The target is a bacterial zinc-binding protein: MPDEKNACACNGGVTLIFPCSGAADVGEISDRAARVMAARGQGKMFCLAGIGGNISGMIASARGADQVLVIDGCGVDCAKKTMEERGIDDYIHLRVTDLGMEKSKSPATQERIDSVAQKGKELLSN

The starting binder is a nanobody, numbered sequentially along its chain: QVQLVETGGGLVQPGGSLRLSCTASGFISSGGFRTWYRQAPGKQRELVAVITGKKGRTNYTDSVRGRFTISRDNTKNMVYLQMNSLKPEDTAVYYCNVNSSRSWGQGTQVTVSS

Modelled complex:
């Protein structure tokens, strides 16, 4: 394949990002980090509710993606469990509280959002 | 519960190589991903390498890219880290993880010193 297609595949491959988007501050951070990553062209934010609701087209998209990043706010792992419940187990998982943030003590500042987005980028292959 | 045992660490000279192994036991999804982290004294644990289950995609932190290679053997529930061209700044305790398990092994010490 041409070098430009390989370079574009590193930047434009199908990467889906499923944040938990939970109500707590760390859930907000997961959501906004996914949106920052999407705005930077690092993946496409996708609908976790569609996976949980068993929407066949969304499940097929997740299974067919080159990479899937799942971002949970805390150790309840709602997003991770939602993916696994629908048989989607080939993903990379990031938990906001594993990065030194704590539920109810980590308001969703831009600095925190950017740090989670940066960690998500580091976990993804180009 | 997942149990993790890291082996293969040791003392090596700069430029040397080591191969770390991670044995995972307990209930483990056949998919998912595997990671290596490291922690130097007085520092936070940092990601080193990632490998996914089905497609075997890999990624590495910038400081090890091109020198370290993560691999896995699903039939043996093993994860490996081949470490080449070792530098003193690679000195740390190395830990593996499976599917973001909150259980950790004891790690294996890697010391790079002349």
């Amino acid at each position: 394949m041409p070098d430009e297609k390989n370079a574009c595949a590193c930047n434009g491959g199908v990467t889906l990002i499923f944040p938990c988007s939970g109500a707590a501050d760390v859930g907000e951070i997961s959501d906004r980090a996914a949106r920052v990553m999407a705005a930077r062209g690092q993946g496409k934010m996708f609908c976790l509710a569609g996976i949980g609701g068993n929407i066949s087209g969304m499940i097929a998209s997740a299974r067919g993606a080159d990479q899937v990043l799942v971002i949970d706010g805390c150790g309840v792992d709602c997003a991770k469990k939602t993916m696994e419940e629908r048989g989607i187990d080939d993903y990379i998982h990031l938990r906001v509280t594993d990065l030194g943030m704590e539920k109810s003590k980590s308001p969703a500042t831009q600095e925190r959002i950017d740090s989670v987005a940066q960690k998500g980028k580091e976990l993804l292959s180009n | 519960q997942v149990q993790l045992v890291e082996t293969g660490g040791g003392l090596v000279q700069p430029g040397g190589s080591l191969r770390l192994s991670c044995t995972a036991s307990g209930f483990i999804s056949s998919g998912g991903f595997r990671t290596w982290y490291r922690q130097a004294p007085g520092k936070q644990r940092e990601l080193v390498a990632v490998i996914t289950g089905k497609k075997g995609r890999t990624n590495y932190t910038d400081s090890v890219r091109g020198r370290f290679t993560i691999s896995r053997d699903n039939t043996k529930n093993m994860v490996y880290l081949q470490m080449n061209s070792l530098k003193p700044e690679d000195t740390a305790v190395y830990y593996c993880n499976v599917n973001s398990s909150r259980s950790w092994g004891q790690g294996t010490q890697v010391t790079v010193s002349s």

All structures and changes in binding described here are computed predictions, and none has been confirmed by measurement.

## Step 1

Is predicted binding lower or higher after G31F, V50I and R57S? Much lower, and the starting design remains the running best. The binder's R57 forms a salt bridge with target D66, which serine cannot replace. The other substitutions add bulk where G31 hydrogen-bonds through its backbone to target D89 and V50 grazes target I92 and L123. No reliable complex emerges, so the cause is uncertain.

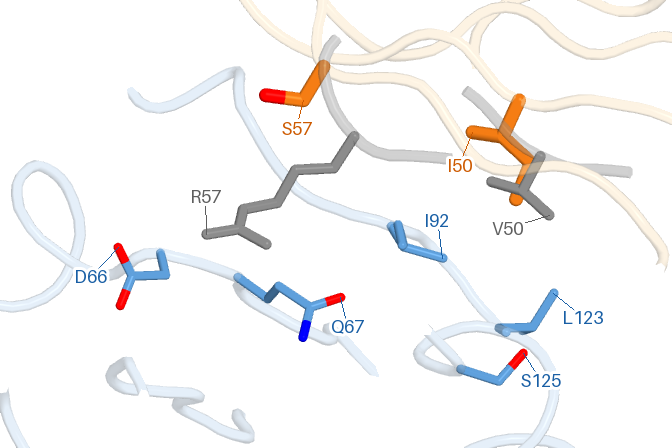
R57S and V50I are shown near target D66, Q67, I92 and L123, with old side chains gray, new ones orange and target residues blue. Here and below, any dashes link polar atoms that lie close in one sampled model; the description keeps to bonds found in a majority of the models.

## Step 2

Is modelled binding diminished in the S29T, F33L, N59S variant? Yes, greatly, with no dependable placement on the target. S29 makes little contact, but F33 rests on target I92 and H93, and N59 hydrogen-bonds to the backbone of target E122 and L124. Leucine lacks the flat ring, and serine may be too short to reach.

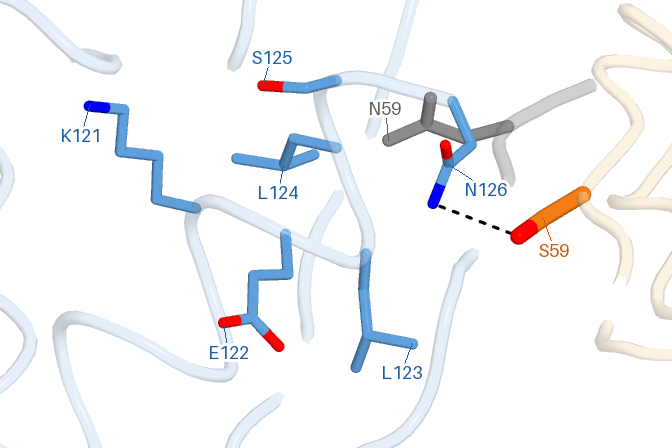
N59S is shown beside target residues K121 to N126.

## Step 3

Would you expect the S29R, K55E variant to bind less or more avidly than the running best? Far less avidly, by prediction, and its position is unresolved. S29 only brushes target D89, whereas K55 hydrogen-bonds to the backbone of target A65. Glutamate cannot donate that bond and probably brings unwelcome negative charge near target D66 and D90.

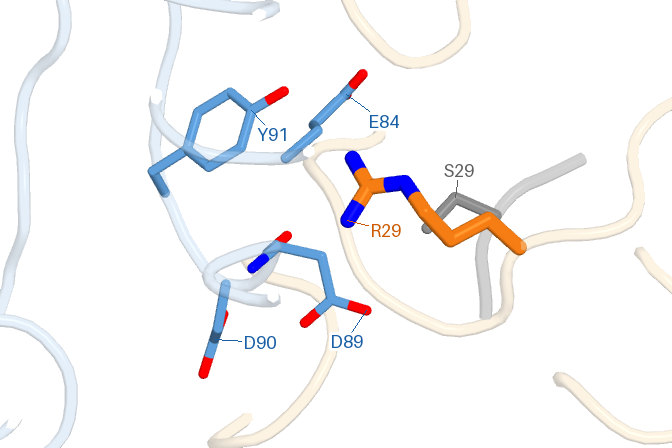
S29R, laid onto the earlier design's pose, is shown with target E84, D89, D90 and Y91.

## Step 4

What happens to predicted affinity when V50I and R102T are introduced? It falls sharply, and no convincing complex forms. The binder's R102 lies against target R95, so removing it might seem to relieve repulsion, but threonine also offers much less packing surface. V50I, shared with step 1, could equally be responsible.

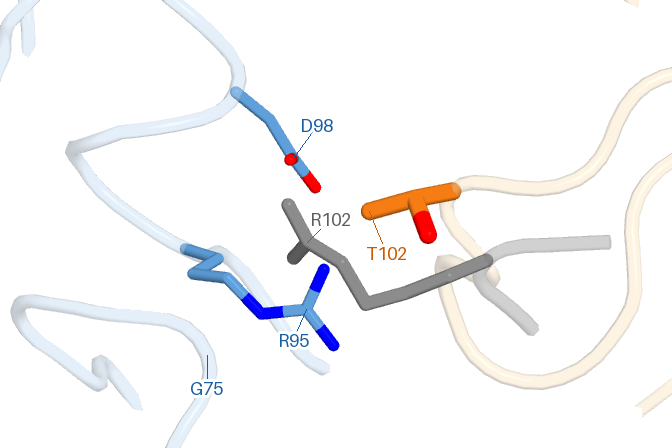
R102T is shown with target G75, R95 and D98.

## Step 5

Suppose someone swapped in K54N and N59W. Would that be an upgrade for binding? No, a large predicted downgrade, without a trustworthy pose. Asparagine cannot keep the salt bridge from K54 to target D89. Tryptophan puts a bulky ring where the small amide of N59 bonds to the target's backbone, and it may not fit.

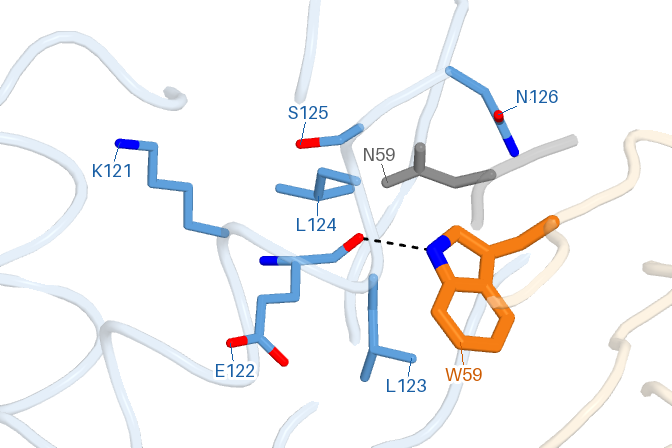
N59W is shown beside target residues K121 to N126.

## Step 6

Are G31E, N59K and S100L tolerated without loss of affinity? No, much of the computed affinity is lost, and the docking becomes uncertain. Glutamate would sit near target D89, a like charge, while lysine replaces the compact N59 amide. Leucine cannot reproduce the side-chain hydrogen bond from S100 to target H93.

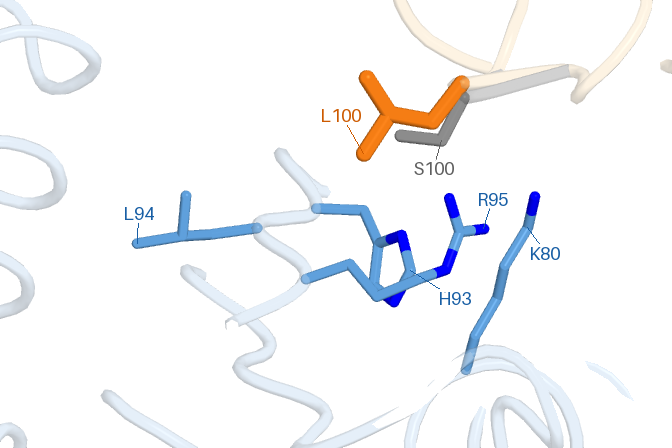
S100L, laid onto the earlier design's pose, is shown with target K80, H93, L94 and R95.

## Step 7

Is predicted binding lower or higher after G32K and S100N? Higher, and this variant becomes the running best. Position 32 trades a backbone hydrogen bond with target D89 for a salt bridge to target E84. N100 keeps serine's contacts with target H93 and R95 and adds a hydrogen bond to the H93 backbone, suggesting that an amide suits this strand.

The binder's S29 and N99 also gain hydrogen bonds, to target D89 and E84 respectively. Either substitution could account for the improvement.

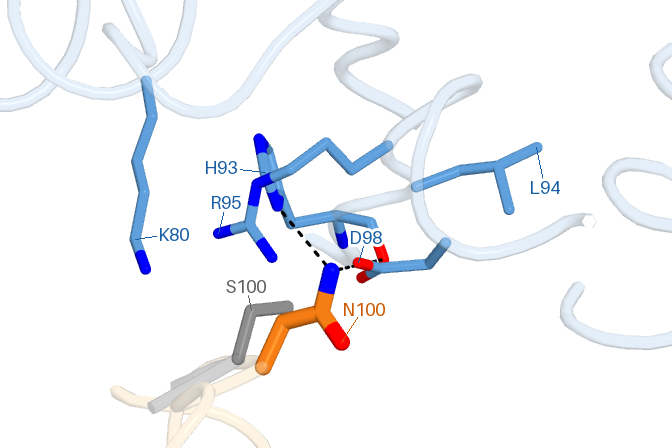
S100N is shown with target K80, H93, L94, R95 and D98.

## Step 8

Is modelled binding diminished in the G31S, F33Y, N59V variant? No, it is enhanced, and all three pass into the running best. S31 settles against target D90, which glycine only grazed. Y33 still lies on target Y91 and I92 and now hydrogen-bonds to the H93 backbone, a plausible benefit of adding a hydroxyl. V59 exchanges hydrogen bonds for packing against target L123 and S125.

Elsewhere, binder K55 pairs with target D66, and binder N99 engages target D89 and Y91. The gain comes despite the loss of a few contacts, including the salt bridge from K32 to target E84.

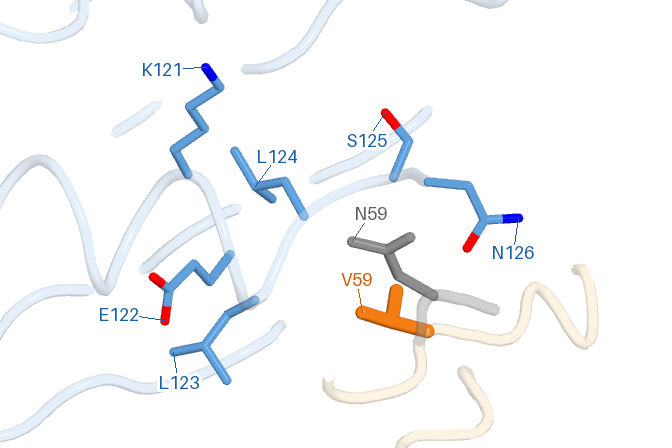
N59V is shown beside target residues K121 to N126.

## Step 9

Does the Y33E, V59D, R102I variant bind less or more avidly than the running best? Far less avidly, according to the prediction, which finds no secure pose. Glutamate removes the ring lying on target Y91 and I92, aspartate puts charge against target L123, and isoleucine cannot keep the hydrogen bond from R102 to the backbone of target G75. The added negative charge probably also suits this largely acidic surface poorly.

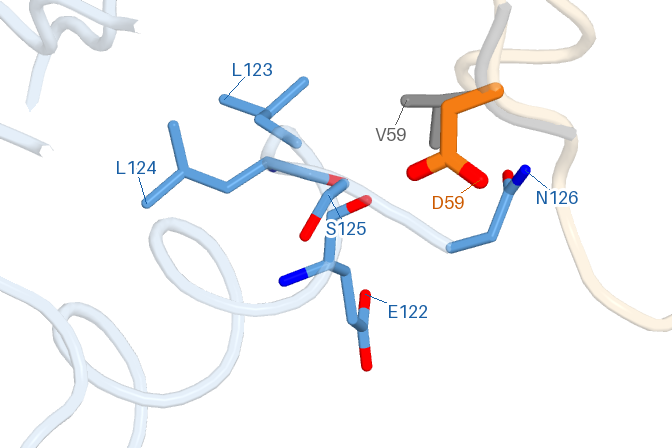
V59D, laid onto the earlier design's pose, is shown beside target residues E122 to N126.

## Step 10

What happens to computed affinity when Y33H, V59I and N100D are introduced? It drops steeply, with no clear binding position. These changes look mild, but histidine lacks the reach of Y33 toward the backbone of target H93, and aspartate loses the donor group that N100 can offer that residue. Isoleucine adds bulk beside target L123. Their separate effects are unknown.

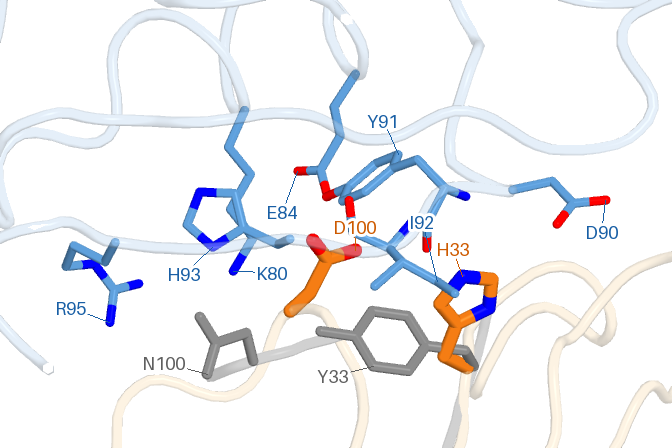
Y33H and N100D, laid onto the earlier design's pose, are shown with target Y91, I92, H93 and R95.

## Step 11

Suppose K54R, R57I and N99G were swapped in. Would that be an upgrade? No, a large downgrade in predicted binding, with the binder docked differently. R54 forms a salt bridge with target D90, but position 57 abandons its own with target D66 and lies against target E84 instead. G99 keeps none of asparagine's bonds to target K80, D89 and Y91. The new salt bridge apparently cannot make up for these losses.

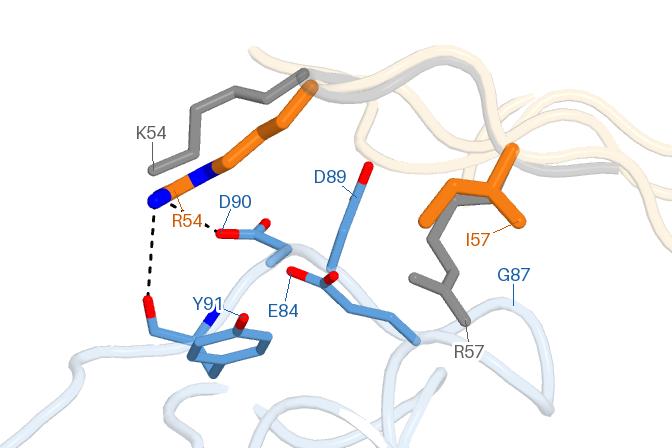
K54R and R57I are shown with target E84, D89, D90 and Y91, with the old binder laid onto the new pose.

## Step 12

Are S31Y, K55R and T58L tolerated without loss of affinity? No, predicted affinity falls heavily, and no credible complex remains. Tyrosine may crowd target D90, where the small S31 fits. Arginine preserves the charge that K55 presents to target D66, though in a different shape, and T58 has no lasting target contact. The contacts do not settle the cause.

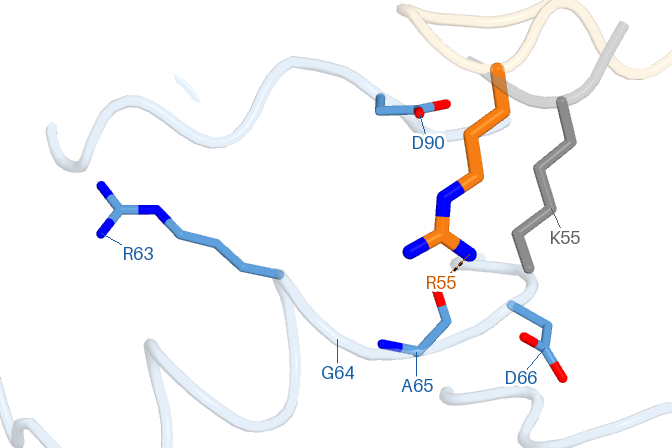
K55R is shown with target R63, G64, A65, D66 and D90.

## Step 13

Is predicted binding lower or higher after V50K and T52I? Much lower, and the binder has no well-defined placement. V50 lightly touches target L123, and T52 rests on target I92. Lysine would bring charge into this hydrophobic patch, while isoleucine may be too large for threonine's space.

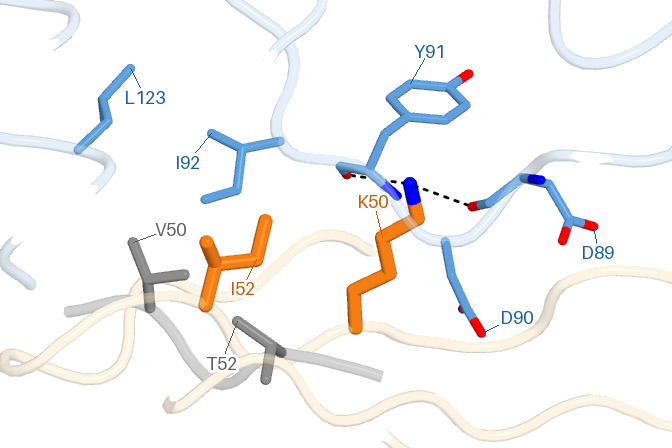
T52I and V50K are shown with target Y91, I92 and L123.

## Step 14

Is modelled binding diminished in the V50L, V59N variant? No, it is enhanced, making this the running best. L50 packs against target I92, whereas valine only skimmed target L123. Restoring N59 replaces packing with hydrogen bonds to the backbone of target E122, L123 and L124.

Both changes look useful, though neither is tested alone. The result hints that step 8 improved despite N59V. Isoleucine at position 50 appears only in losing variants, so leucine's shape may matter as well as its hydrophobicity.

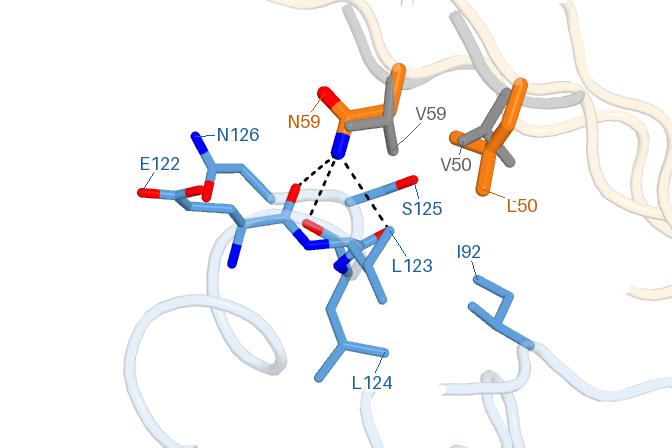
V59N and V50L are shown with target I92 and residues E122 to N126.

## Step 15

Would the S29T, S31A, Y33F variant bind less or more avidly than the running best? Far less avidly, in the prediction. T29 keeps the hydrogen bond to target D89, but A31 loses touch with target D90, and F33 still packs on target I92 without bonding to the H93 backbone. Binder N99 also loses contacts with target D89 and Y91.

K32 regains its salt bridge to target E84, yet that does not rescue the design. Together with step 8, this suggests that the hydroxyls at binder positions 31 and 33, one or both, matter more.

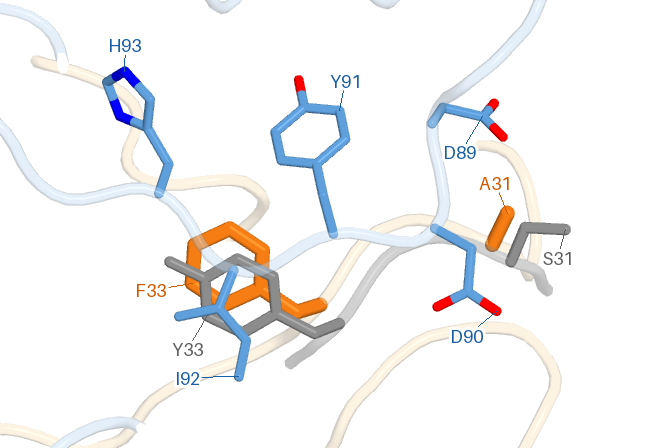
Y33F and S31A are shown with target residues D89 to H93.

## Step 16

What happens to predicted affinity when T52V and N100K are introduced? It falls a long way, leaving no reliable pose. Valine keeps the shape of T52 beside target I92 but lacks its hydroxyl. Lysine replaces the short amide bonded to target H93 with a long, charged chain that target K80 and R95 may repel.

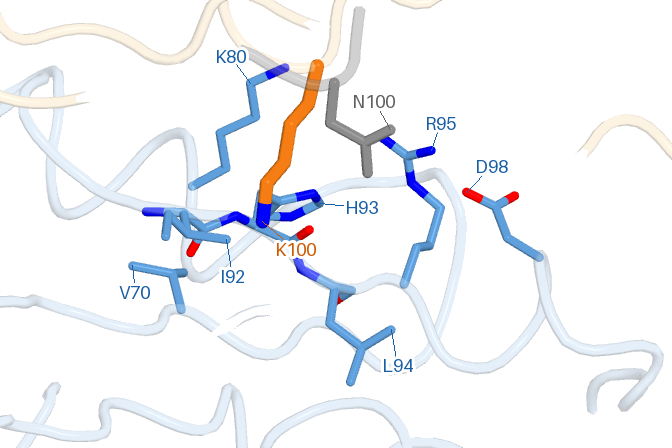
N100K, laid onto the earlier design's pose, is shown with target K80, H93, R95 and D98.

## What the target wants

The best design comes from step 14. It carries G31S, G32K, F33Y, V50L and S100N, has a confidently modelled interface, and is predicted to bind far better than the start: QVQLVETGGGLVQPGGSLRLSCTASGFISSSKYRTWYRQAPGKQRELVALITGKKGRTNYTDSVRGRFTISRDNTKNMVYLQMNSLKPEDTAVYYCNVNNSRSWGQGTQVTVSS

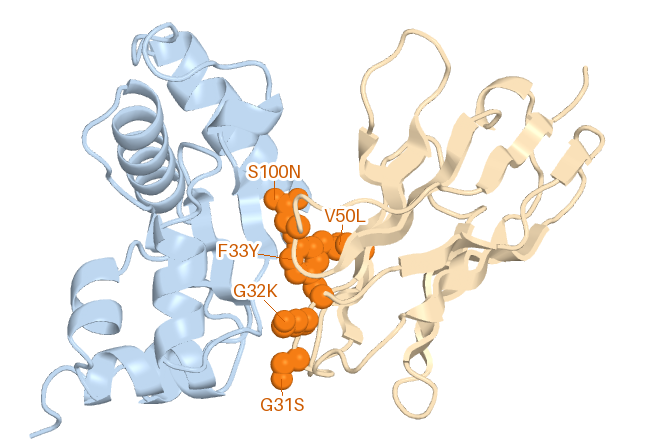
The final complex shows the target in pale blue and the binder in pale orange, with side chains that differ from the start as orange spheres.

The predictions favor a binder that combines packing and hydrogen bonds along target residues D89 to R95. In CDR1, that means small serines at 29 and 31 and lysine at 32 beside the target's D89–D90 loop, with tyrosine at 33 covering target Y91 and I92 and bonding to the H93 backbone. In CDR3, neutral amides at 99 and 100 bond to target Y91 and H93, while R102 reaches target G75.

In CDR2, the favored residues are leucine at 50 and threonine at 52 against target I92, lysine at 54 beside target D90, and positive charges at 55 and 57 for target D66. Asparagine at 59 holds the backbone of target E122 to L124.

The predictions disfavor acidic substitutions at this interface, bulky residues at binder positions 31 and 59, charge at 50 or 100, and loss of the tyrosine at 33. Because every step combines substitutions, these preferences are inferred from groups of changes.